# Design review: a minibinder for Hydra BAG1

This site asked a small helical binder to cover two different surfaces at once: β-strands with hydrophobic side chains scattered among lysines, and helices where leucines lie beside amides and charges of both signs. The chemical problem was to bury the greasy groups while satisfying their polar neighbours. The target was BAG family molecular chaperone regulator 1 from *Hydra vulgaris*.

Target sequence: MAKEMQKFYISHGSNKFIVELSSNSPTLKELAEVIEEKCNVPVNRQKLVCKGKTLTPLTATLNELKVCTKSKIMVIGKKVDLAEEEALRTIRKTNETASEYLKKLEDIKQEIDGLEKGFLAKELLAESLIKLEKKITILIEEFMTLLDTLDSLVLEESFVDARSNRKSLISKINDYISQADQHEEKIKEISKL

Starting binder, 63 residues: SEEEEETLEEEREFLEQQKRALREYILEGIYQGYTDYEDAEELRYLIRMYKQVERELEALDAQ

A model of the two together, with the target as the first chain:
Amino acid sequence: MAKEMQKFYISHGSNKFIVELSSNSPTLKELAEVIEEKCNVPVNRQKLVCKGKTLTPLTATLNELKVCTKSKIMVIGKKVDLAEEEALRTIRKTNETASEYLKKLEDIKQEIDGLEKGFLAKELLAESLIKLEKKITILIEEFMTLLDTLDSLVLEESFVDARSNRKSLISKINDYISQADQHEEKIKEISKL
Amino acid sequence: SEEEEETLEEEREFLEQQKRALREYILEGIYQGYTDYEDAEELRYLIRMYKQVERELEALDAQ
Repeated sequence: MAKEMQKFYISHGSNKFIVELSSNSPTLKELAEVIEEKCNVPVNRQKLVCKGKTLTPLTATLNELKVCTKSKIMVIGKKVDLAEEEALRTIRKTNETASEYLKKLEDIKQEIDGLEKGFLAKELLAESLIKLEKKITILIEEFMTLLDTLDSLVLEESFVDARSNRKSLISKINDYISQADQHEEKIKEISKL
Repeated sequence: SEEEEETLEEEREFLEQQKRALREYILEGIYQGYTDYEDAEELRYLIRMYKQVERELEALDAQ
């Protein structure tokens, strides 16, 4: 008995190709796995669209989803580049660390505001402000270390997302340093009293 | 020819379906309030693909 090949016309961006499946009752998962091989888009990141409808679940047969031979299917999903993915992971971790440092800086701001509104003795106020200024200096040094990490990344020109994310994160960290500078100036203002 | 006109119309319809699907995903991302870098990457990708489909439609219409 001759095997029947089902053909599916796949579009992924400007890339167009054909997938042939020899299974008698192919599942969406089987189709997605071949697409991953040809497009480098992981199955779990694929959105497969046929006739304007997203195909789901992966366990369904194509027949159950009304996907017939010669159906046109659009793939939505970014290709994986392992080198770029490693850079993106570093940038994401750096952003998480920067966010943790920002929370510390916000706590310091609240402490400064509280000391400004309080009626502490002059000597106790001065001691508290010195401790806060030291914390701010440490955070600025930590932010500068994060900038050094980002600047040291070697990003190929083709790493569009990594380059964009690095640029955005550098801008954010510079804004955080500017906020830290403003808090140091506030402490100096309070100390002159 | 009639076959060429039918093929061009089928391609146009497919591109319009692609554009609509991408628009729906973009709007879903905006409504969910994408805020981290992974969400921004996905949204940026979807917008790039939407613009690519628009360019393909413009090229098809210029024929």

All structures and binding changes described here were predicted by computation, not observed in experiments.

Initially, the binder's first helix lay against the target's strands, while its second also reached the target's helices. At each step, a script made substitutions in the parent, meaning the best binder so far.

## 1. Positions 37, 41 and 56

The first step changed tyrosine 37 to arginine, glutamate 41 to tyrosine and glutamate 56 to leucine, all in helix 2. Tyr37 had rested against target Asn95, Asn165 and Leu169, Glu41 had hydrogen-bonded to target Asn165, and Glu56 had grazed target Gly13 and Ser14.

Predicted binding went down, and the parent was kept. The variant could not be placed reliably, so no contacts explained the loss.

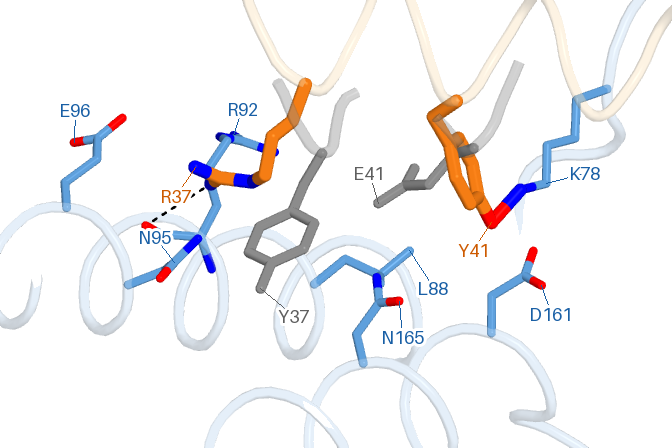
Tyrosine 37 to arginine and glutamate 41 to tyrosine, with old side chains gray, new ones orange and target residues, including Leu88, Asn95 and Asn165, blue. In every panel, a dashed line is a polar contact in that particular model; the text goes by what most predictions agree on, which may be fewer bonds.

## 2. Positions 6, 38 and 41

The substitutions were glutamate 6 to isoleucine, glutamate 38 to aspartate and glutamate 41 to asparagine. Glu6, in the N-terminal loop, had no lasting partner. Glu38 had formed a salt bridge with target Arg92, and Glu41 had touched target Leu88, Asp161 and Asn165.

Judged against the parent, the set conferred improved predicted binding and was adopted. Asp38 kept the salt bridge, Asn41 lay against target Asp161, and Ile6 remained free. Removing a negative charge beside Asp161 may have outweighed the loss of a few contacts elsewhere, although no substitution was tested alone.

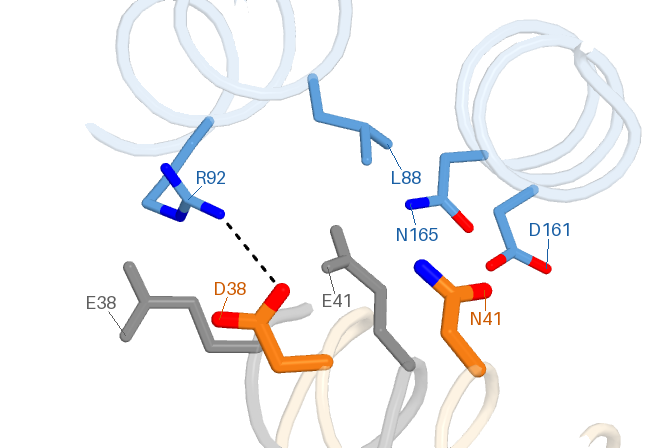
Glutamate 41 to asparagine and glutamate 38 to aspartate, with target Leu88, Arg92, Asp161 and Asn165.

## 3. Positions 37 and 49

This step changed tyrosine 37 to asparagine and methionine 49 to asparagine in helix 2. Tyr37 had covered target Ile91, Asn95, Asn165 and Leu169, while Met49 had met target Gly13.

The modelled interaction was weakened, and the parent stayed. No dependable structure emerged, but a small amide would plausibly cover hydrophobic surface less well than a ring.

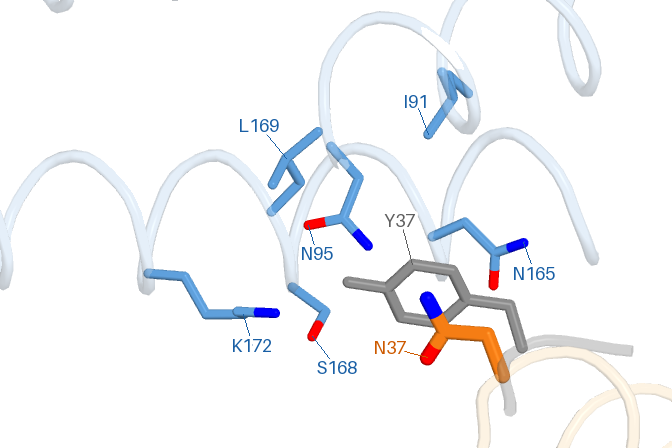
Tyrosine 37 to asparagine, with target Ile91, Asn95, Asn165 and Leu169.

## 4. Positions 52 and 56

Late in helix 2, the substitutions were glutamine 52 to phenylalanine and glutamate 56 to alanine. Gln52 had hydrogen-bonded to target Ser14, in a loop that Glu56 brushed.

The pair undermined the predicted interaction and was dropped. Phe52 leaned on target Gly13 and Ser14, and Ala56 lost touch. This small polar loop may have offered a ring too little to repay the lost hydrogen bond.

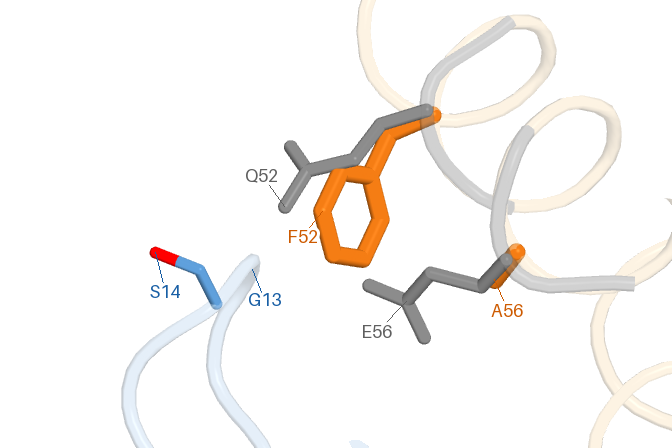
Glutamine 52 to phenylalanine and glutamate 56 to alanine, with target Gly13 and Ser14.

## 5. Positions 25 and 38

Next came tyrosine 25 to aspartate and aspartate 38 to asparagine. Tyr25, in helix 1, had lain on target Lys47 and Ile76 and hydrogen-bonded to Thr54. Asp38 had paired with target Arg92.

The variant was a far weaker predicted hit and was discarded. Its placement was uncertain, but removing both an aromatic contact and a salt bridge was a likely cause.

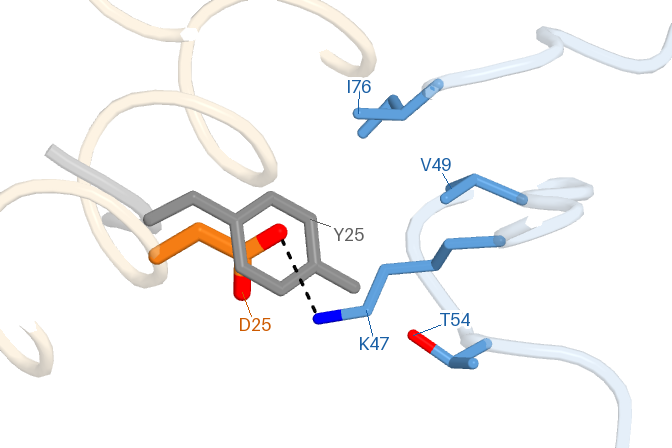
Tyrosine 25 to aspartate, with target Lys47, Val49, Thr54 and Ile76.

## 6. Positions 17 and 37

This step changed glutamine 17 to glutamate and tyrosine 37 to phenylalanine. Gln17, in helix 1, had touched target Lys51. Tyr37 had supplemented its packing with a hydrogen bond to the backbone of target Leu169.

With both introduced, predicted binding improved, and they were carried forward. Phe37 lost that bond but kept the packing and added target Ser168, suggesting that the ring mattered more than the hydroxyl. Glu17 only skimmed target Lys51 and Gly52, though charge attraction may have contributed.

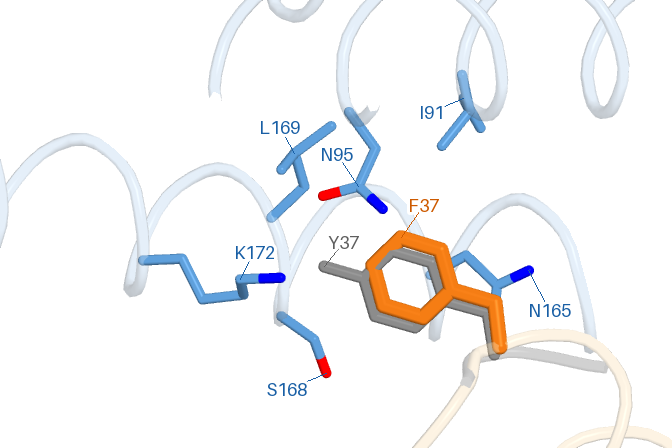
Tyrosine 37 to phenylalanine, with target Ile91, Asn95, Asn165, Ser168 and Leu169.

## 7. Positions 5 and 25

The substitutions were glutamate 5 to glycine and tyrosine 25 to phenylalanine. Glu5 had been unengaged in the loop, while Tyr25 had contacted target Lys47, Thr54 and Ile76.

Computed binding went up, giving a new parent. Phe25 gave up the hydrogen bond to target Thr54 and added Val49 to its packing. Gly5 grazed target Tyr9, and binder Ile6 settled against target Tyr9 and Lys72. A better hydrophobic fit, a more pliable loop or both could have been responsible.

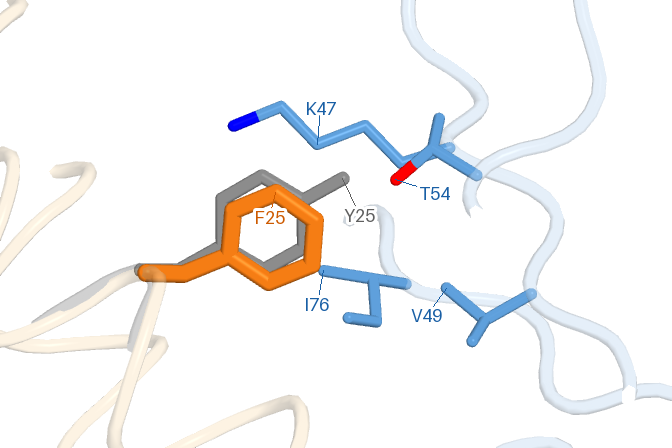
Tyrosine 25 to phenylalanine, with target Lys47, Val49, Thr54 and Ile76.

## 8. Positions 18 and 41

This step changed glutamine 18 to methionine and asparagine 41 to arginine. Gln18, in helix 1, had rested on target Met74. Asn41 had met target Asp161 and by now hydrogen-bonded to Asn165.

The predicted interaction was greatly weakened, and the parent stayed. No trustworthy complex was obtained. Arginine may have been too large here despite the nearby acid, but the methionine could also have been responsible.

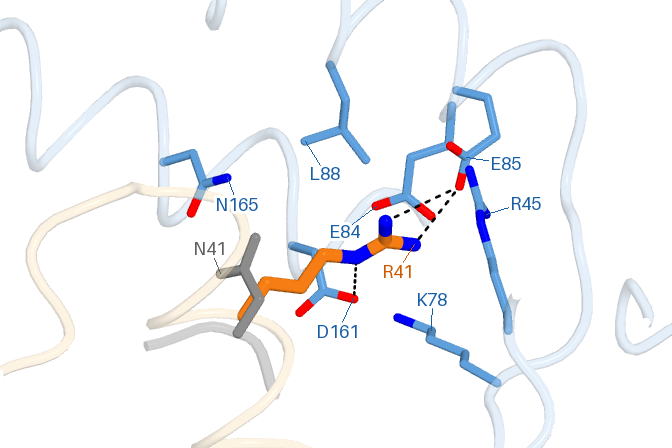
Asparagine 41 to arginine, with target Lys78, Leu88, Asp161 and Asn165.

## 9. Positions 34 and 51

The substitutions were tyrosine 34 to proline, between the helices, and lysine 51 to glutamate, in helix 2. Neither old residue had held on to the target.

The pair reinforced the modelled interaction and was retained. Neither new residue made a lasting contact, so contacts did not explain the gain. A stiffer turn or a charge better suited to the lysine-rich site was possible.

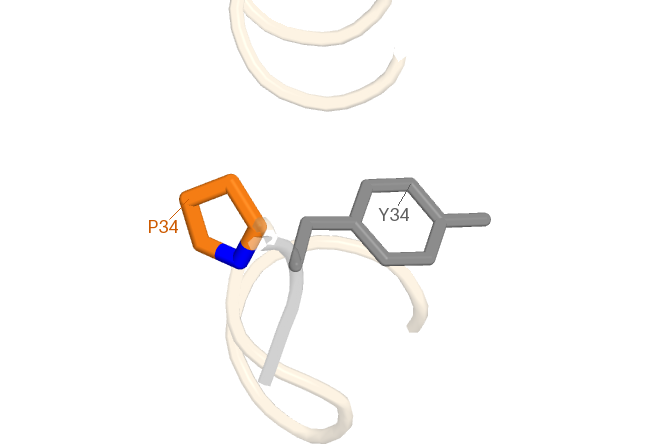
Tyrosine 34 to proline, with no target residue near enough to draw.

## 10. Positions 17 and 38

Next came glutamate 17 to arginine and aspartate 38 to glycine. Glu17 had brushed target Lys51, and Asp38 had bridged to target Arg92.

This was a much weaker predicted hit and was set aside. Gly38 lost the salt bridge, Arg17 put a positive charge near target Lys51, and several contacts elsewhere disappeared. Poorer charge matching, perhaps with a helix loosened by glycine, was a likely explanation.

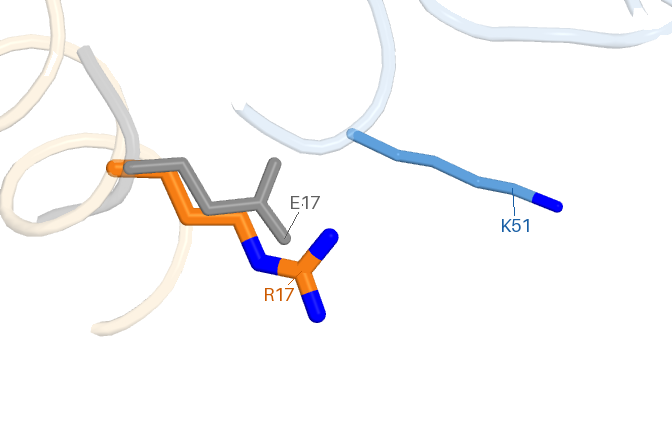
Glutamate 17 to arginine, with target Lys51.

## 11. Positions 3 and 4

This step changed glutamate 3 to aspartate and glutamate 4 to aspartate. In the N-terminal loop, Glu3 had grazed target Tyr9, and Glu4 had made a backbone hydrogen bond to it.

Predicted binding held steady, and the parent was kept. Asp3 lost contact, and Asp4 lightly touched target Lys7, Tyr9 and Ile18, suggesting an adaptable edge of the interface.

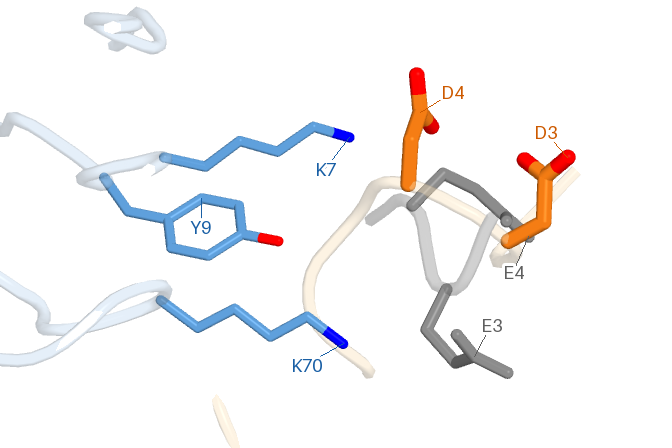
Glutamates 3 and 4 to aspartate, with target Lys7, Tyr9 and Lys70.

## 12. Positions 11 and 49

The substitutions were glutamate 11 to methionine and methionine 49 to leucine. Glu11, in helix 1, no longer held its initial salt bridge to target Lys16. Met49 had only skimmed target Gly13 and Val75.

Predicted binding rose, and both were adopted. Met11 lay along target Lys16, and Leu49 reached target Ile76. Either new nonpolar contact could have supplied the gain.

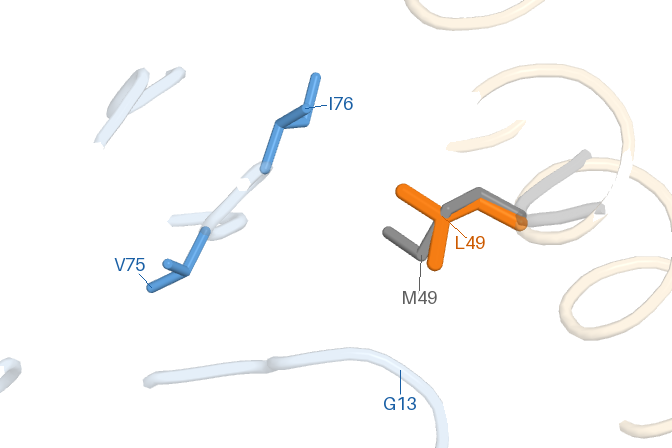
Methionine 49 to leucine, with target Gly13, Val75 and Ile76.

## 13. Positions 3 and 16

This step changed glutamate 3 to proline in the loop and glutamate 16 to leucine in helix 1. Neither had a regular target partner in this parent.

The pair conferred essentially no change in computed binding and was not kept. Pro3 met target Tyr9 and Ile18, while Leu16 stayed free. Binder Gly5 gained a backbone hydrogen bond to Tyr9 as binder Ile6 left it, so the effects may have cancelled.

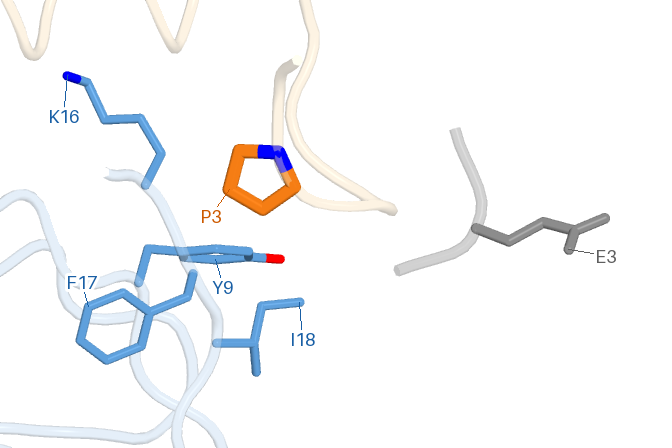
Glutamate 3 to proline, with the old binder overlaid on the new pose beside target Tyr9 and Ile18.

## 14. Positions 3 and 31

Glutamate 3 to proline was now combined with tyrosine 31 to glutamate, in helix 1. Neither old residue had engaged the target consistently.

The predicted interaction was preserved, and the parent remained. Neither replacement found a partner, and binder Ile6 again left target Tyr9. The earlier Pro3 packing therefore seemed unreliable.

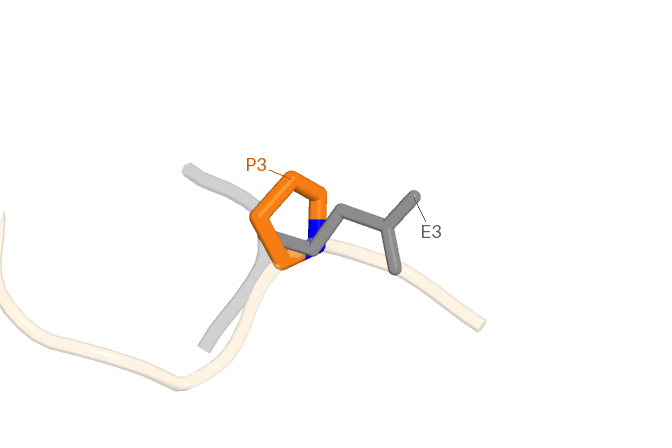
Glutamate 3 to proline, with no target residue within drawing range.

## 15. Positions 6 and 52

The substitutions were isoleucine 6 to leucine and glutamine 52 to serine. Ile6 had rested against target Tyr9 and Lys72, and Gln52 had brushed target Gly13 and Ser14.

The modelled interaction was largely undisturbed, and neither was adopted. Leu6 kept the same partners, and Ser52 still grazed target Ser14. Either branched hydrophobic residue appeared adequate at position 6.

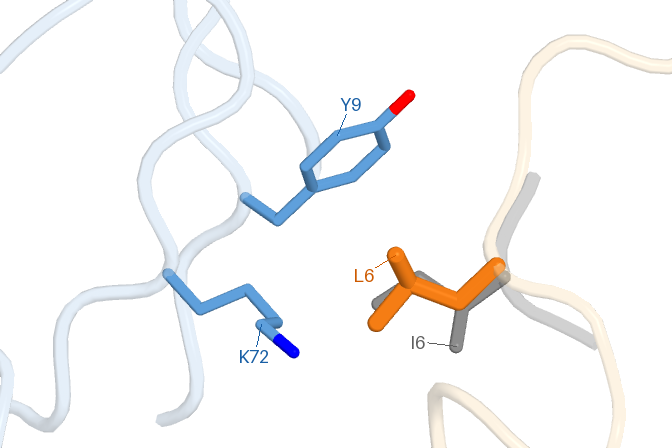
Isoleucine 6 to leucine, with target Tyr9 and Lys72.

## 16. Positions 41 and 45

This step changed asparagine 41 to leucine and tyrosine 45 to glutamate in helix 2. Asn41 had hydrogen-bonded to target Asn165. Tyr45 had covered target Ile76, Gly77 and Lys78 and hydrogen-bonded to the Gly77 backbone.

The variant was a weaker predicted hit and was dropped. Leu41 touched target Leu88 and Asp161, but both hydrogen bonds vanished. Glu45 lost target Ile76 and approached the like-charged Asp161, which probably added to the cost.

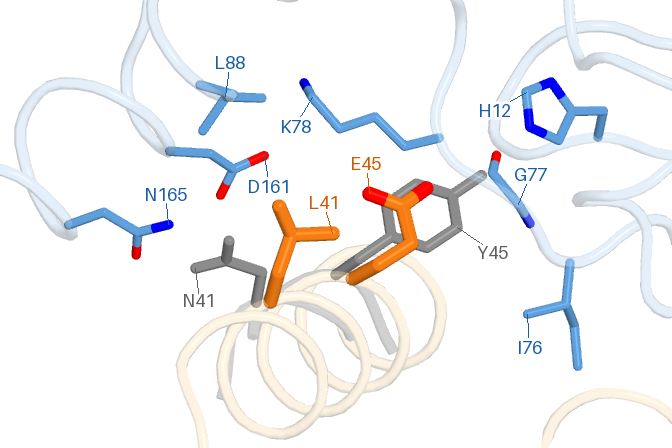
Tyrosine 45 to glutamate and asparagine 41 to leucine, with target Ile76, Gly77, Lys78, Asp161 and Asn165.

## 17. Positions 6 and 38

Isoleucine 6 to glutamate and aspartate 38 to glutamate restored two starting residues. Ile6 had touched target Tyr9 and Lys72, and Asp38 had paired with target Arg92.

With these in the parent, predicted binding declined, and neither was kept. Glu6 traded its packing for a salt bridge to target Lys72, while Glu38 lost target Arg92. Either could have mattered, although glutamate had reached Arg92 in the starting design.

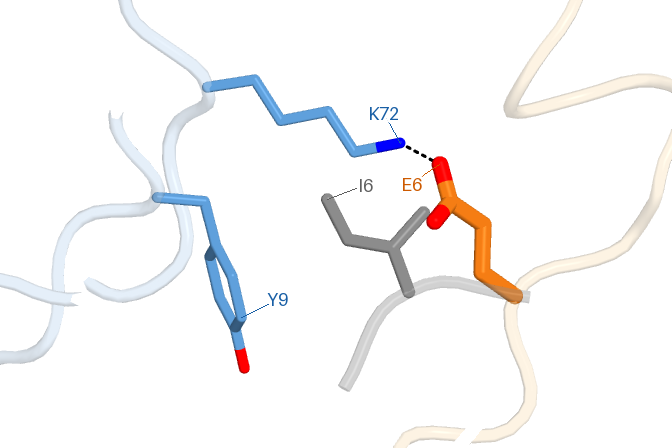
Isoleucine 6 to glutamate, with target Tyr9 and Lys72.

## The resulting design

The best design came from step 12 and combined the substitutions of steps 2, 6, 7, 9 and 12. It was predicted to bind far better than the start, with a confidently modelled interface.

Final sequence: SEEEGITLEEMREFLEEQKRALREFILEGIYQGPTDFDDANELRYLIRLYEQVERELEALDAQ

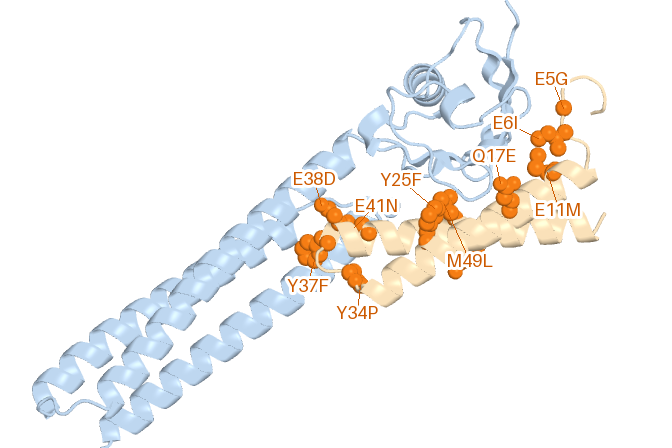
The final complex, with the target pale blue, the binder pale orange and side chains that differ from the start as orange spheres.

## What the target wants

The predictions favored three aromatic anchors on the binder: Phe25 against target Lys47, Val49 and Ile76; Phe37 against target Ile91, Asn95, Asn165 and Leu169; and Tyr45 along target Ile76 to Lys78. Binder Leu22, Leu46 and Leu49 completed the cover over target Ile76. Binder Met11, Phe14 and isoleucine or leucine at position 6 extended the packing across the strands.

Near the target's helices, the predictions favored short polar side chains, with Asp38 facing target Arg92 and Asn41 facing target Asp161 and Asn165. Binder Arg44, never varied, also paired with Asp161. On the other surface, Glu17 sat beside target Lys51. Pro34 and Glu51 were favored as a pair without touching the target, whereas the changes tried at binder positions 3, 4, 16 and 31 made little difference.

The predictions argued against replacing the anchors with charged or small polar residues, removing the acid at position 38, or placing bulky residues at position 41. Because substitutions always came in groups, each of these single-position preferences remains an inference.